Biochemist: The target is Holliday junction resolvase: MFSNKKGYRVERKIRLMLSESGWHVIRSGGSLGEYDLIAFKRKKCVFFQVKSTSKKSLYYYGYSKPSFFGFPFLLVVDFGYGNIRILKPKKRVRSTEGEKFKEYLRKNT

The starting nanobody, numbered sequentially like the target, is: QVQLQESGGGLVQAGGSLRLSCAAAGRTSSIYAYGWFRQAPGKEREFVGTMFLKDGSTYYADSVKGRFIISRDNAKNTVYLQMNSLKPEDTAVYYCAAYERSGGGGEDSEYWGQGTQVTVSS

Computed backbone of the complex, before any changes:
Amino acid sequence: MFSNKKGYRVERKIRLMLSESGWHVIRSGGSLGEYDLIAFKRKKCVFFQVKSTSKKSLYYYGYSKPSFFGFPFLLVVDFGYGNIRILKPKKRVRSTEGEKFKEYLRKNT
Amino acid sequence: QVQLQESGGGLVQAGGSLRLSCAAAGRTSSIYAYGWFRQAPGKEREFVGTMFLKDGSTYYADSVKGRFIISRDNAKNTVYLQMNSLKPEDTAVYYCAAYERSGGGGEDSEYWGQGTQVTVSS
């Protein structure tokens, strides 16, 4: 039985935000779960892992390298209440760290 | 439901070329992208390239860029991977994926073929 993918609703929200900003997006394709999304725009390709928490901090124990296959790897954390952060992966992510995801999308329009 | 069947794999010498096919059957009208992935023994499945159908955009992993080309035959519902200047490190099972968007607000789906073996000898 395939367990329901935790955070699918958040993952879908992030995918839609990327798509609305002009990115082409595909899901990871059933890999080891080290990333959730691959997104493309013009000549850019970025690998994303999406997480969510109701707490002020997220402890992240997943893939921690800055790239996949030569492309940037970034962590997107939805802290709720519209607070979505994007940053290079690190073990502890506070709700005030990183860049606001909407600003990231605007800068990469 | 979409079924994918890869074909065209085989044994080829380094520097050679090979063309893989991925035939899609079933309800293909909602497919928005095709992807190619590969997996060598003992390694993780590696992204190779993708084609988005709306605008024909293609994207490739750095390791294959300039050597591999994704193309599509709309009439046959078939996507291709042309592999040129092959190297021994390209040896792997190659998988085709199709990405289907839900039209009614349900979850998007992805479908996978069973793979085709490519072996590049020196």

Structural biologist: All structures and effects of sequence changes here are computed, not measured.

Biochemist: The nanobody's Arg101, in CDR3, sits near the target's Arg15. Should I worry that arginine 101 to aspartate might wreck predicted binding?

Structural biologist: No, predicted binding improves. Asp101 forms salt bridges with the target's Arg12 and Arg15, so repulsion probably gives way to attraction. This becomes the working design.

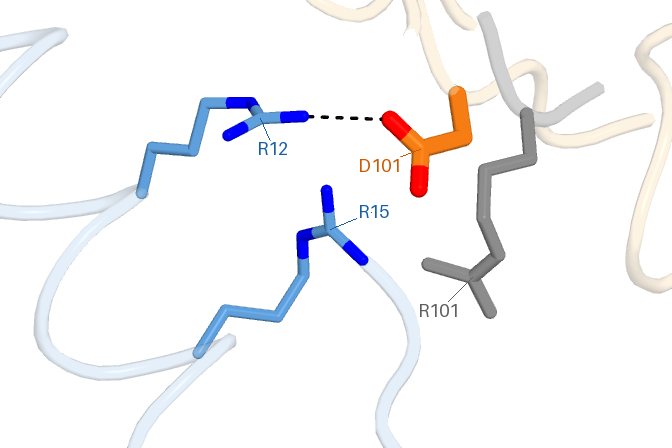
Arginine 101 to aspartate beside target Arg12 and Arg15, with the old side chain gray, the new orange and target residues blue. The close-ups each come from a single predicted structure, whose polar contacts are dashed; some don't hold up in repeat predictions, and the text doesn't count them.

Biochemist: In CDR2, Phe52 rests against the target's His24, Val25, Ile26 and Phe40. Is weaker binding predicted for phenylalanine 52 to tryptophan?

Structural biologist: Yes, much weaker binding is predicted. Tryptophan keeps only His24 and Val25, suggesting that the larger ring fits this largely hydrophobic patch poorly.

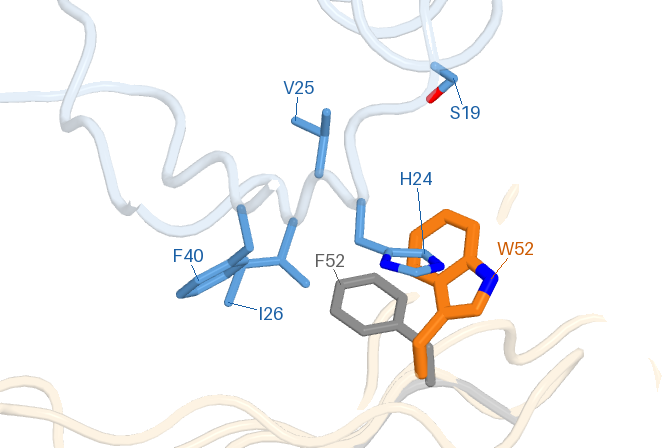
Phenylalanine 52 to tryptophan, with target Ser19, His24, Val25, Ile26 and Phe40.

Biochemist: Is phenylalanine 52 to histidine, a smaller ring against the same four residues, an improvement?

Structural biologist: No, it's a predicted step backward. Histidine also loses Ile26 and Phe40, although the nanobody's Ser57 picks up the target's His24. It may be too small and polar to span the patch.

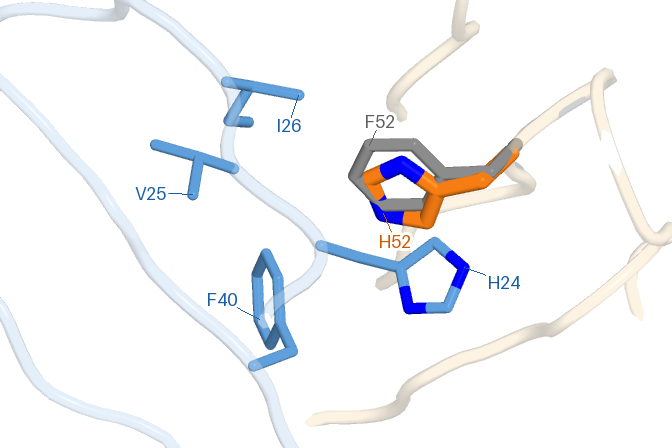
Phenylalanine 52 to histidine, with target His24, Val25, Ile26 and Phe40.

Biochemist: Tyr59 in CDR2 contacts the target's Phe40 and hydrogen-bonds to its His24; Gly106 in CDR3 grazes its Tyr8 and Arg12. Evaluate tyrosine 59 to tryptophan with glycine 106 to threonine.

Structural biologist: A worse binder, as modelled. Trp59 trades His24 for the target's stretch from Lys41 to Cys45, keeping Phe40, while Thr106 only skims Arg12. Asp101 loses both salt bridges. The interface seems to shift, but neither substitution can be singled out.

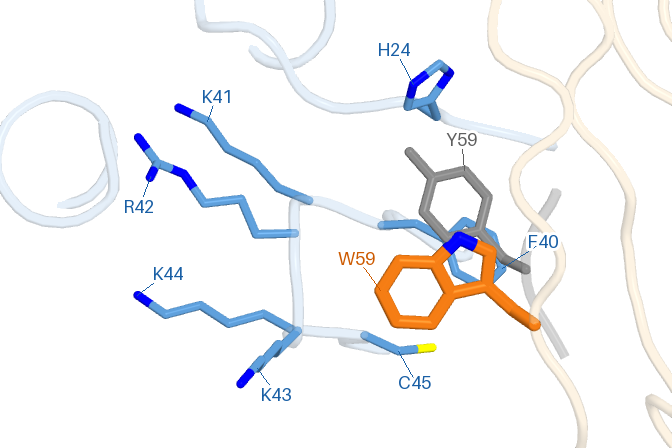
Tyrosine 59 to tryptophan, with target His24 and Phe40 through Cys45.

Biochemist: Back to Phe52 and its hydrophobic patch. Is phenylalanine 52 to glutamine predicted to improve on the working design?

Structural biologist: No, it's a large predicted setback. Glutamine merely brushes the target's His24 and Phe40. A flexible polar chain is probably a poor replacement for a flat, nonpolar face.

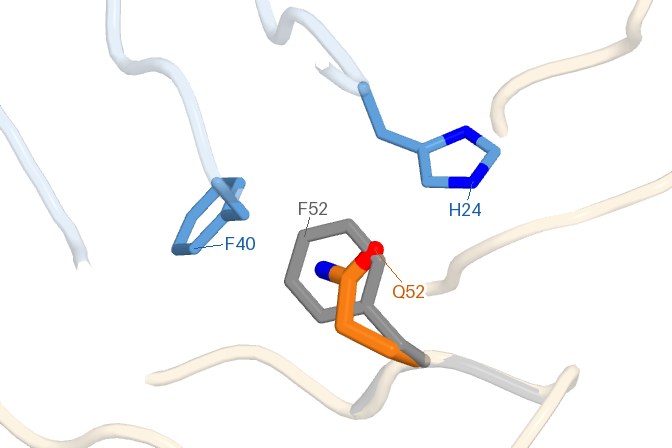
Phenylalanine 52 to glutamine near target His24 and Phe40, with the old binder laid onto the new pose.

Biochemist: In CDR3, Glu107 leans on the target's Tyr8, and Glu110 now only grazes its Arg27 and Ser28. True or false: glutamate 107 to glutamine with glutamate 110 to tyrosine is predicted to weaken binding.

Structural biologist: True, predicted binding is far weaker. The complex has no reliable pose from which to read contacts. Removing two negative charges near an arginine-rich surface could be responsible, but their effects can't be separated.

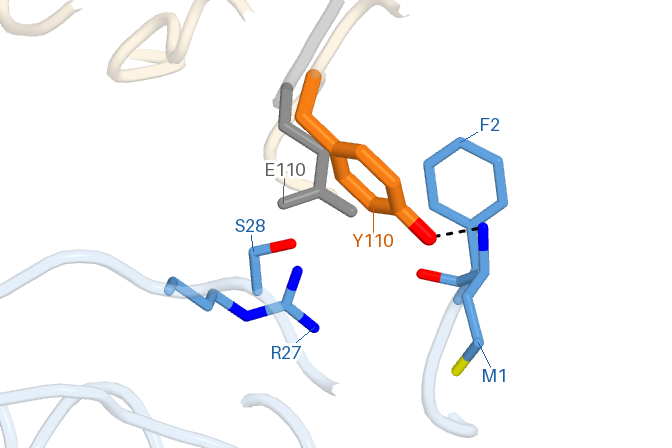
Glutamate 110 to tyrosine, with target Met1, Phe2, Arg27 and Ser28.

Biochemist: Ala33 in CDR1 just reaches the target's Ile26. Should I worry about alanine 33 to methionine?

Structural biologist: Yes, binding is predicted to worsen sharply, and the nanobody's placement becomes uncertain. There may be no room for a long side chain, though no dependable contacts confirm that.

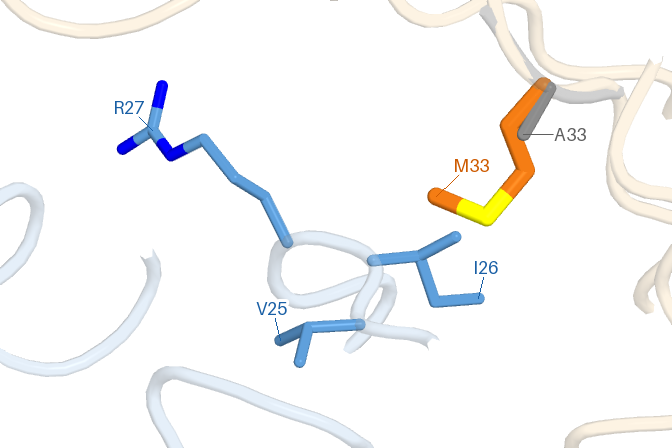
Alanine 33 to methionine near target Val25, Ile26 and Arg27, with the variant laid onto the earlier design's pose.

Biochemist: Glu110 still sits loosely by the target's Arg27 and Ser28. Is weaker binding expected from glutamate 110 to aspartate?

Structural biologist: No, better binding is expected. Asp110 lies against Arg27 and forms a salt bridge, while the nanobody's Asp108 gains another to that arginine and Ser109 a backbone hydrogen bond. The shorter acid seems to let the loop settle around Arg27. It joins the working design.

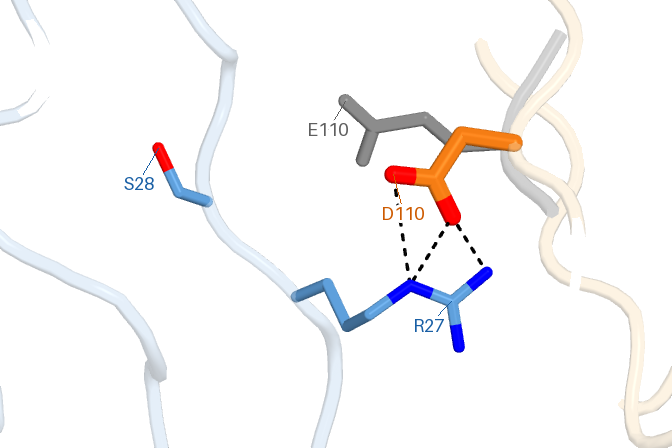
Glutamate 110 to aspartate, with target Arg27 and Ser28.

Biochemist: Gly106 hardly meets the target's Tyr8. Is glycine 106 to valine an improvement?

Structural biologist: No, it's predicted to be on par. Valine makes equally little contact, so it probably adds nothing to the interface. Glycine stays.

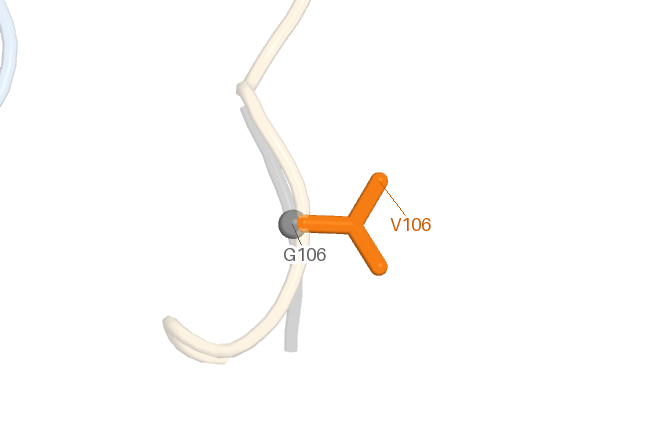
Glycine 106 to valine, with no target residue close enough to draw.

Biochemist: Ser109 has that backbone hydrogen bond to the target's Arg27. Evaluate serine 109 to glutamine: better, worse or equivalent?

Structural biologist: Equivalent, as computed. The bond persists, plausibly because it depends little on the side chain. Gly106 gains a backbone hydrogen bond to the target's Tyr8 without evident benefit. Serine stays.

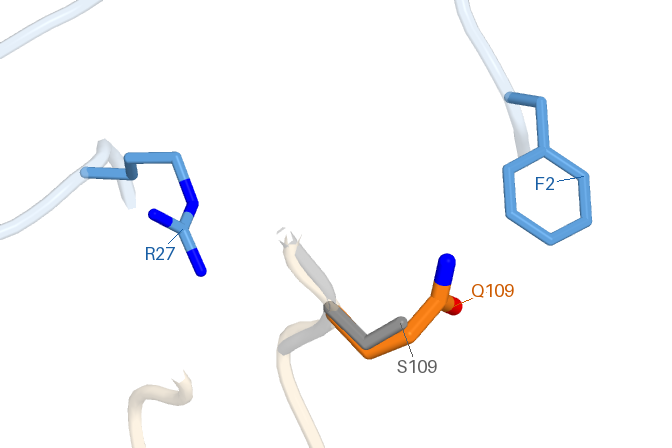
Serine 109 to glutamine, with target Phe2 and Arg27.

Biochemist: Tyr32 in CDR1 hydrogen-bonds to the backbone of the target's Val25, and Asp101 pairs with its Arg12 and Arg15. Is tyrosine 32 to arginine with aspartate 101 to threonine predicted to help?

Structural biologist: No, the prediction is a step backward. Arg32 keeps the bond, but Thr101 finds no stable partner. Losing an acid while adding a positive charge may suit this basic surface poorly, though the blame can't be divided.

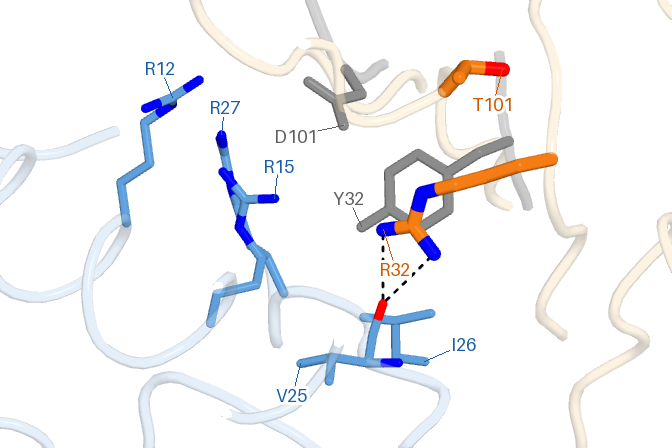
Tyrosine 32 to arginine and aspartate 101 to threonine, with target Arg12, Arg15, Val25, Ile26 and Arg27.

Biochemist: Asp108 in CDR3 forms salt bridges with the target's Arg12, Arg15 and Arg27, plus a backbone hydrogen bond to its Tyr8. True or false: aspartate 108 to leucine weakens predicted binding.

Structural biologist: True, it's expected to bind less well. Leucine keeps the Tyr8 bond and rests against Arg15 and Arg27, but packing apparently can't replace the charge pairing. Ser109 also loses its bond to Arg27.

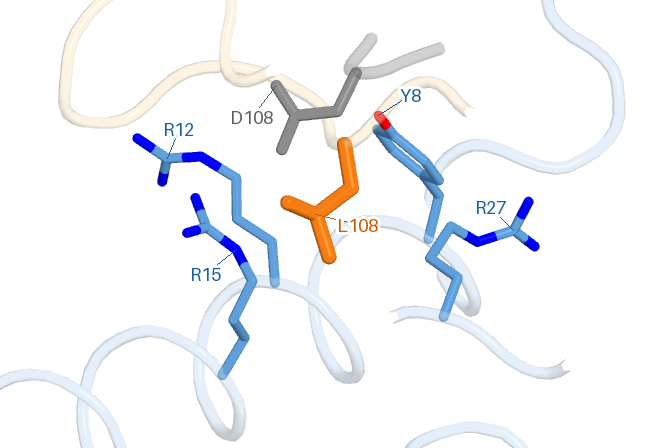
Aspartate 108 to leucine, with target Tyr8, Arg12, Arg15 and Arg27.

Biochemist: In CDR2, Ser57 skims the target's His24, while Tyr59 hydrogen-bonds to it and contacts Phe40. Should I worry about serine 57 to tyrosine with tyrosine 59 to phenylalanine?

Structural biologist: No, the pair is predicted to enhance binding. Tyr57 covers the target's His24 and Phe40 and hydrogen-bonds to its Arg42 backbone. Phe59 gives up His24 but meets Phe40, Lys43, Lys44, Cys45 and Phe71. Broader aromatic packing probably explains the gain, which I can credit only to the pair. Both enter the working design.

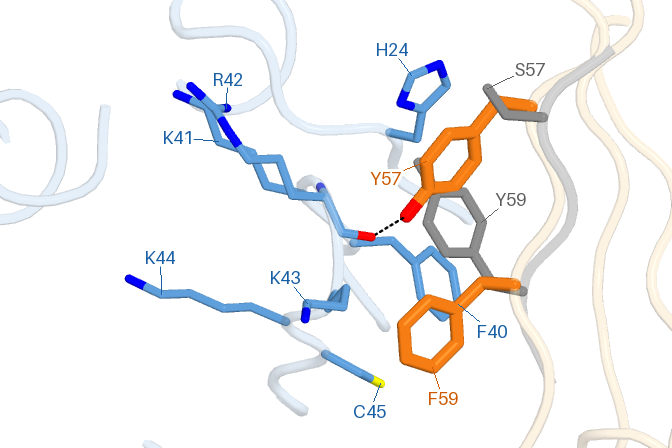
Serine 57 to tyrosine and tyrosine 59 to phenylalanine, with target His24 and Phe40 through Cys45.

Biochemist: Tyr32 still bonds to the target's Val25 backbone. Is weaker binding predicted for tyrosine 32 to histidine?

Structural biologist: No, comparable binding is predicted. Yet histidine scarcely reaches Val25, and Asp101 loses both salt bridges, so the contacts don't explain the tie. Tyrosine stays.

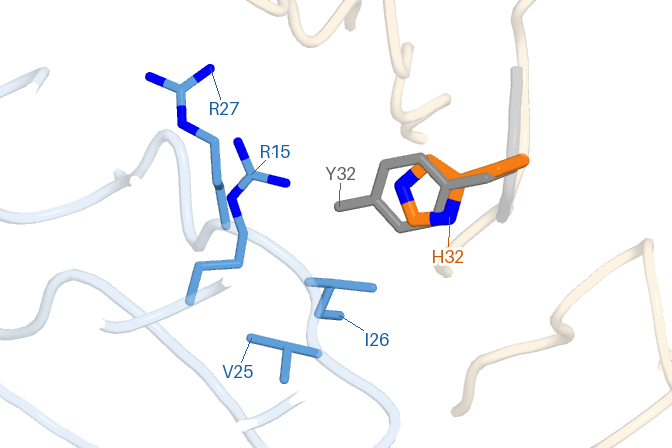
Tyrosine 32 to histidine, with target Arg15, Val25, Ile26 and Arg27.

Biochemist: Phe52 still spans the target's His24, Val25, Ile26 and Phe40. Is phenylalanine 52 to isoleucine an improvement?

Structural biologist: No, predicted binding falls. Isoleucine retains only His24. Hydrophobicity alone seems insufficient: like the earlier replacements, it lacks the phenyl ring's particular size and shape.

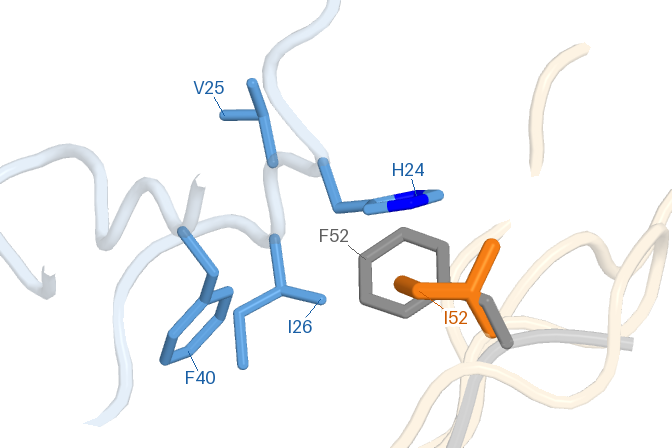
Phenylalanine 52 to isoleucine, with target His24, Val25, Ile26 and Phe40.

Biochemist: Asp55 in CDR2 sits against the target's His24 and hydrogen-bonds to it. Evaluate aspartate 55 to serine.

Structural biologist: A far worse binder, as modelled. Serine keeps the hydrogen bond but loses the packing, and distant contacts go too, including the nanobody's Asp62 on the target's Phe71. Aspartate may steady the loop or supply useful charge, but the local change hardly explains so large a drop.

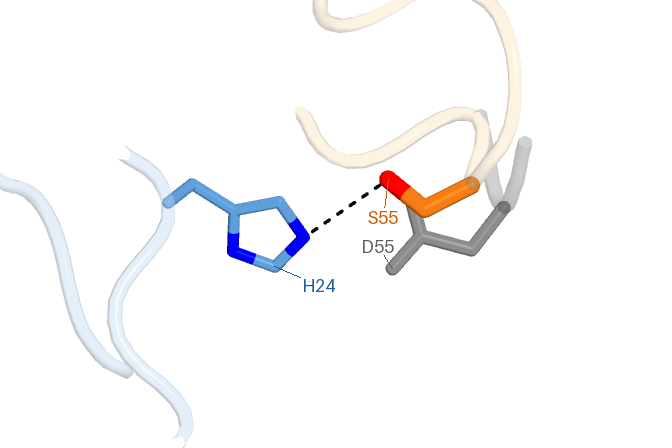
Aspartate 55 to serine, with target His24.

Biochemist: Thr50 in CDR2 touches the target's Phe40. Is threonine 50 to tyrosine predicted to improve binding?

Structural biologist: No, it's predicted to be much worse. Tyrosine adds the target's Ile26 and Ile38, but the nanobody's Tyr32 loses its bond to Val25, and its Phe37 loses Gly29 and Ile38. The bulky ring may wedge neighboring surfaces apart.

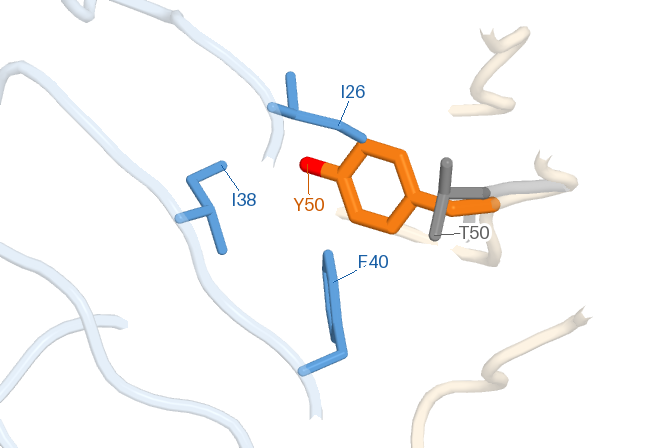
Threonine 50 to tyrosine, with target Ile26, Ile38 and Phe40.

Biochemist: Which design comes out best?

Structural biologist: The one carrying arginine 101 to aspartate, glutamate 110 to aspartate, serine 57 to tyrosine and tyrosine 59 to phenylalanine. It has a confidently modelled interface and is predicted to bind far better than the start: QVQLQESGGGLVQAGGSLRLSCAAAGRTSSIYAYGWFRQAPGKEREFVGTMFLKDGYTFYADSVKGRFIISRDNAKNTVYLQMNSLKPEDTAVYYCAAYEDSGGGGEDSDYWGQGTQVTVSS

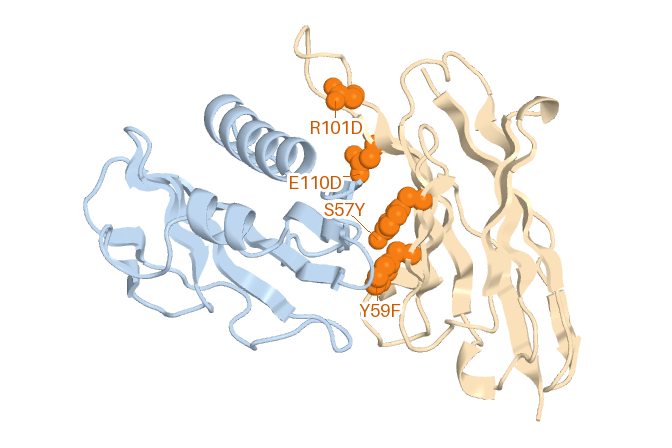
The final complex, with the target pale blue, the binder pale orange and side chains that differ from the start as orange spheres.

Biochemist: So what does this target want from a binder?

Structural biologist: The predictions favor two kinds of chemistry. Facing the target's Arg12, Arg15 and Arg27, they favor aspartates at nanobody positions 101, 108 and 110. Over its His24, Val25, Ile26, Phe40 and the nearby loop, they favor fitted aromatics: Phe52, which beats every replacement tried, and Tyr57 with Phe59. Asp55 is worth keeping beside the target's His24, and the nanobody's framework Phe37 and Phe47 add packing on the target's Ile38.

Positions 32, 106 and 109 each tolerate a substitution without predicted gain. The predictions argue against a positive charge at 101, stripping acids from CDR3, and bulky side chains at 33 or 50, even when the bulk adds contacts of its own.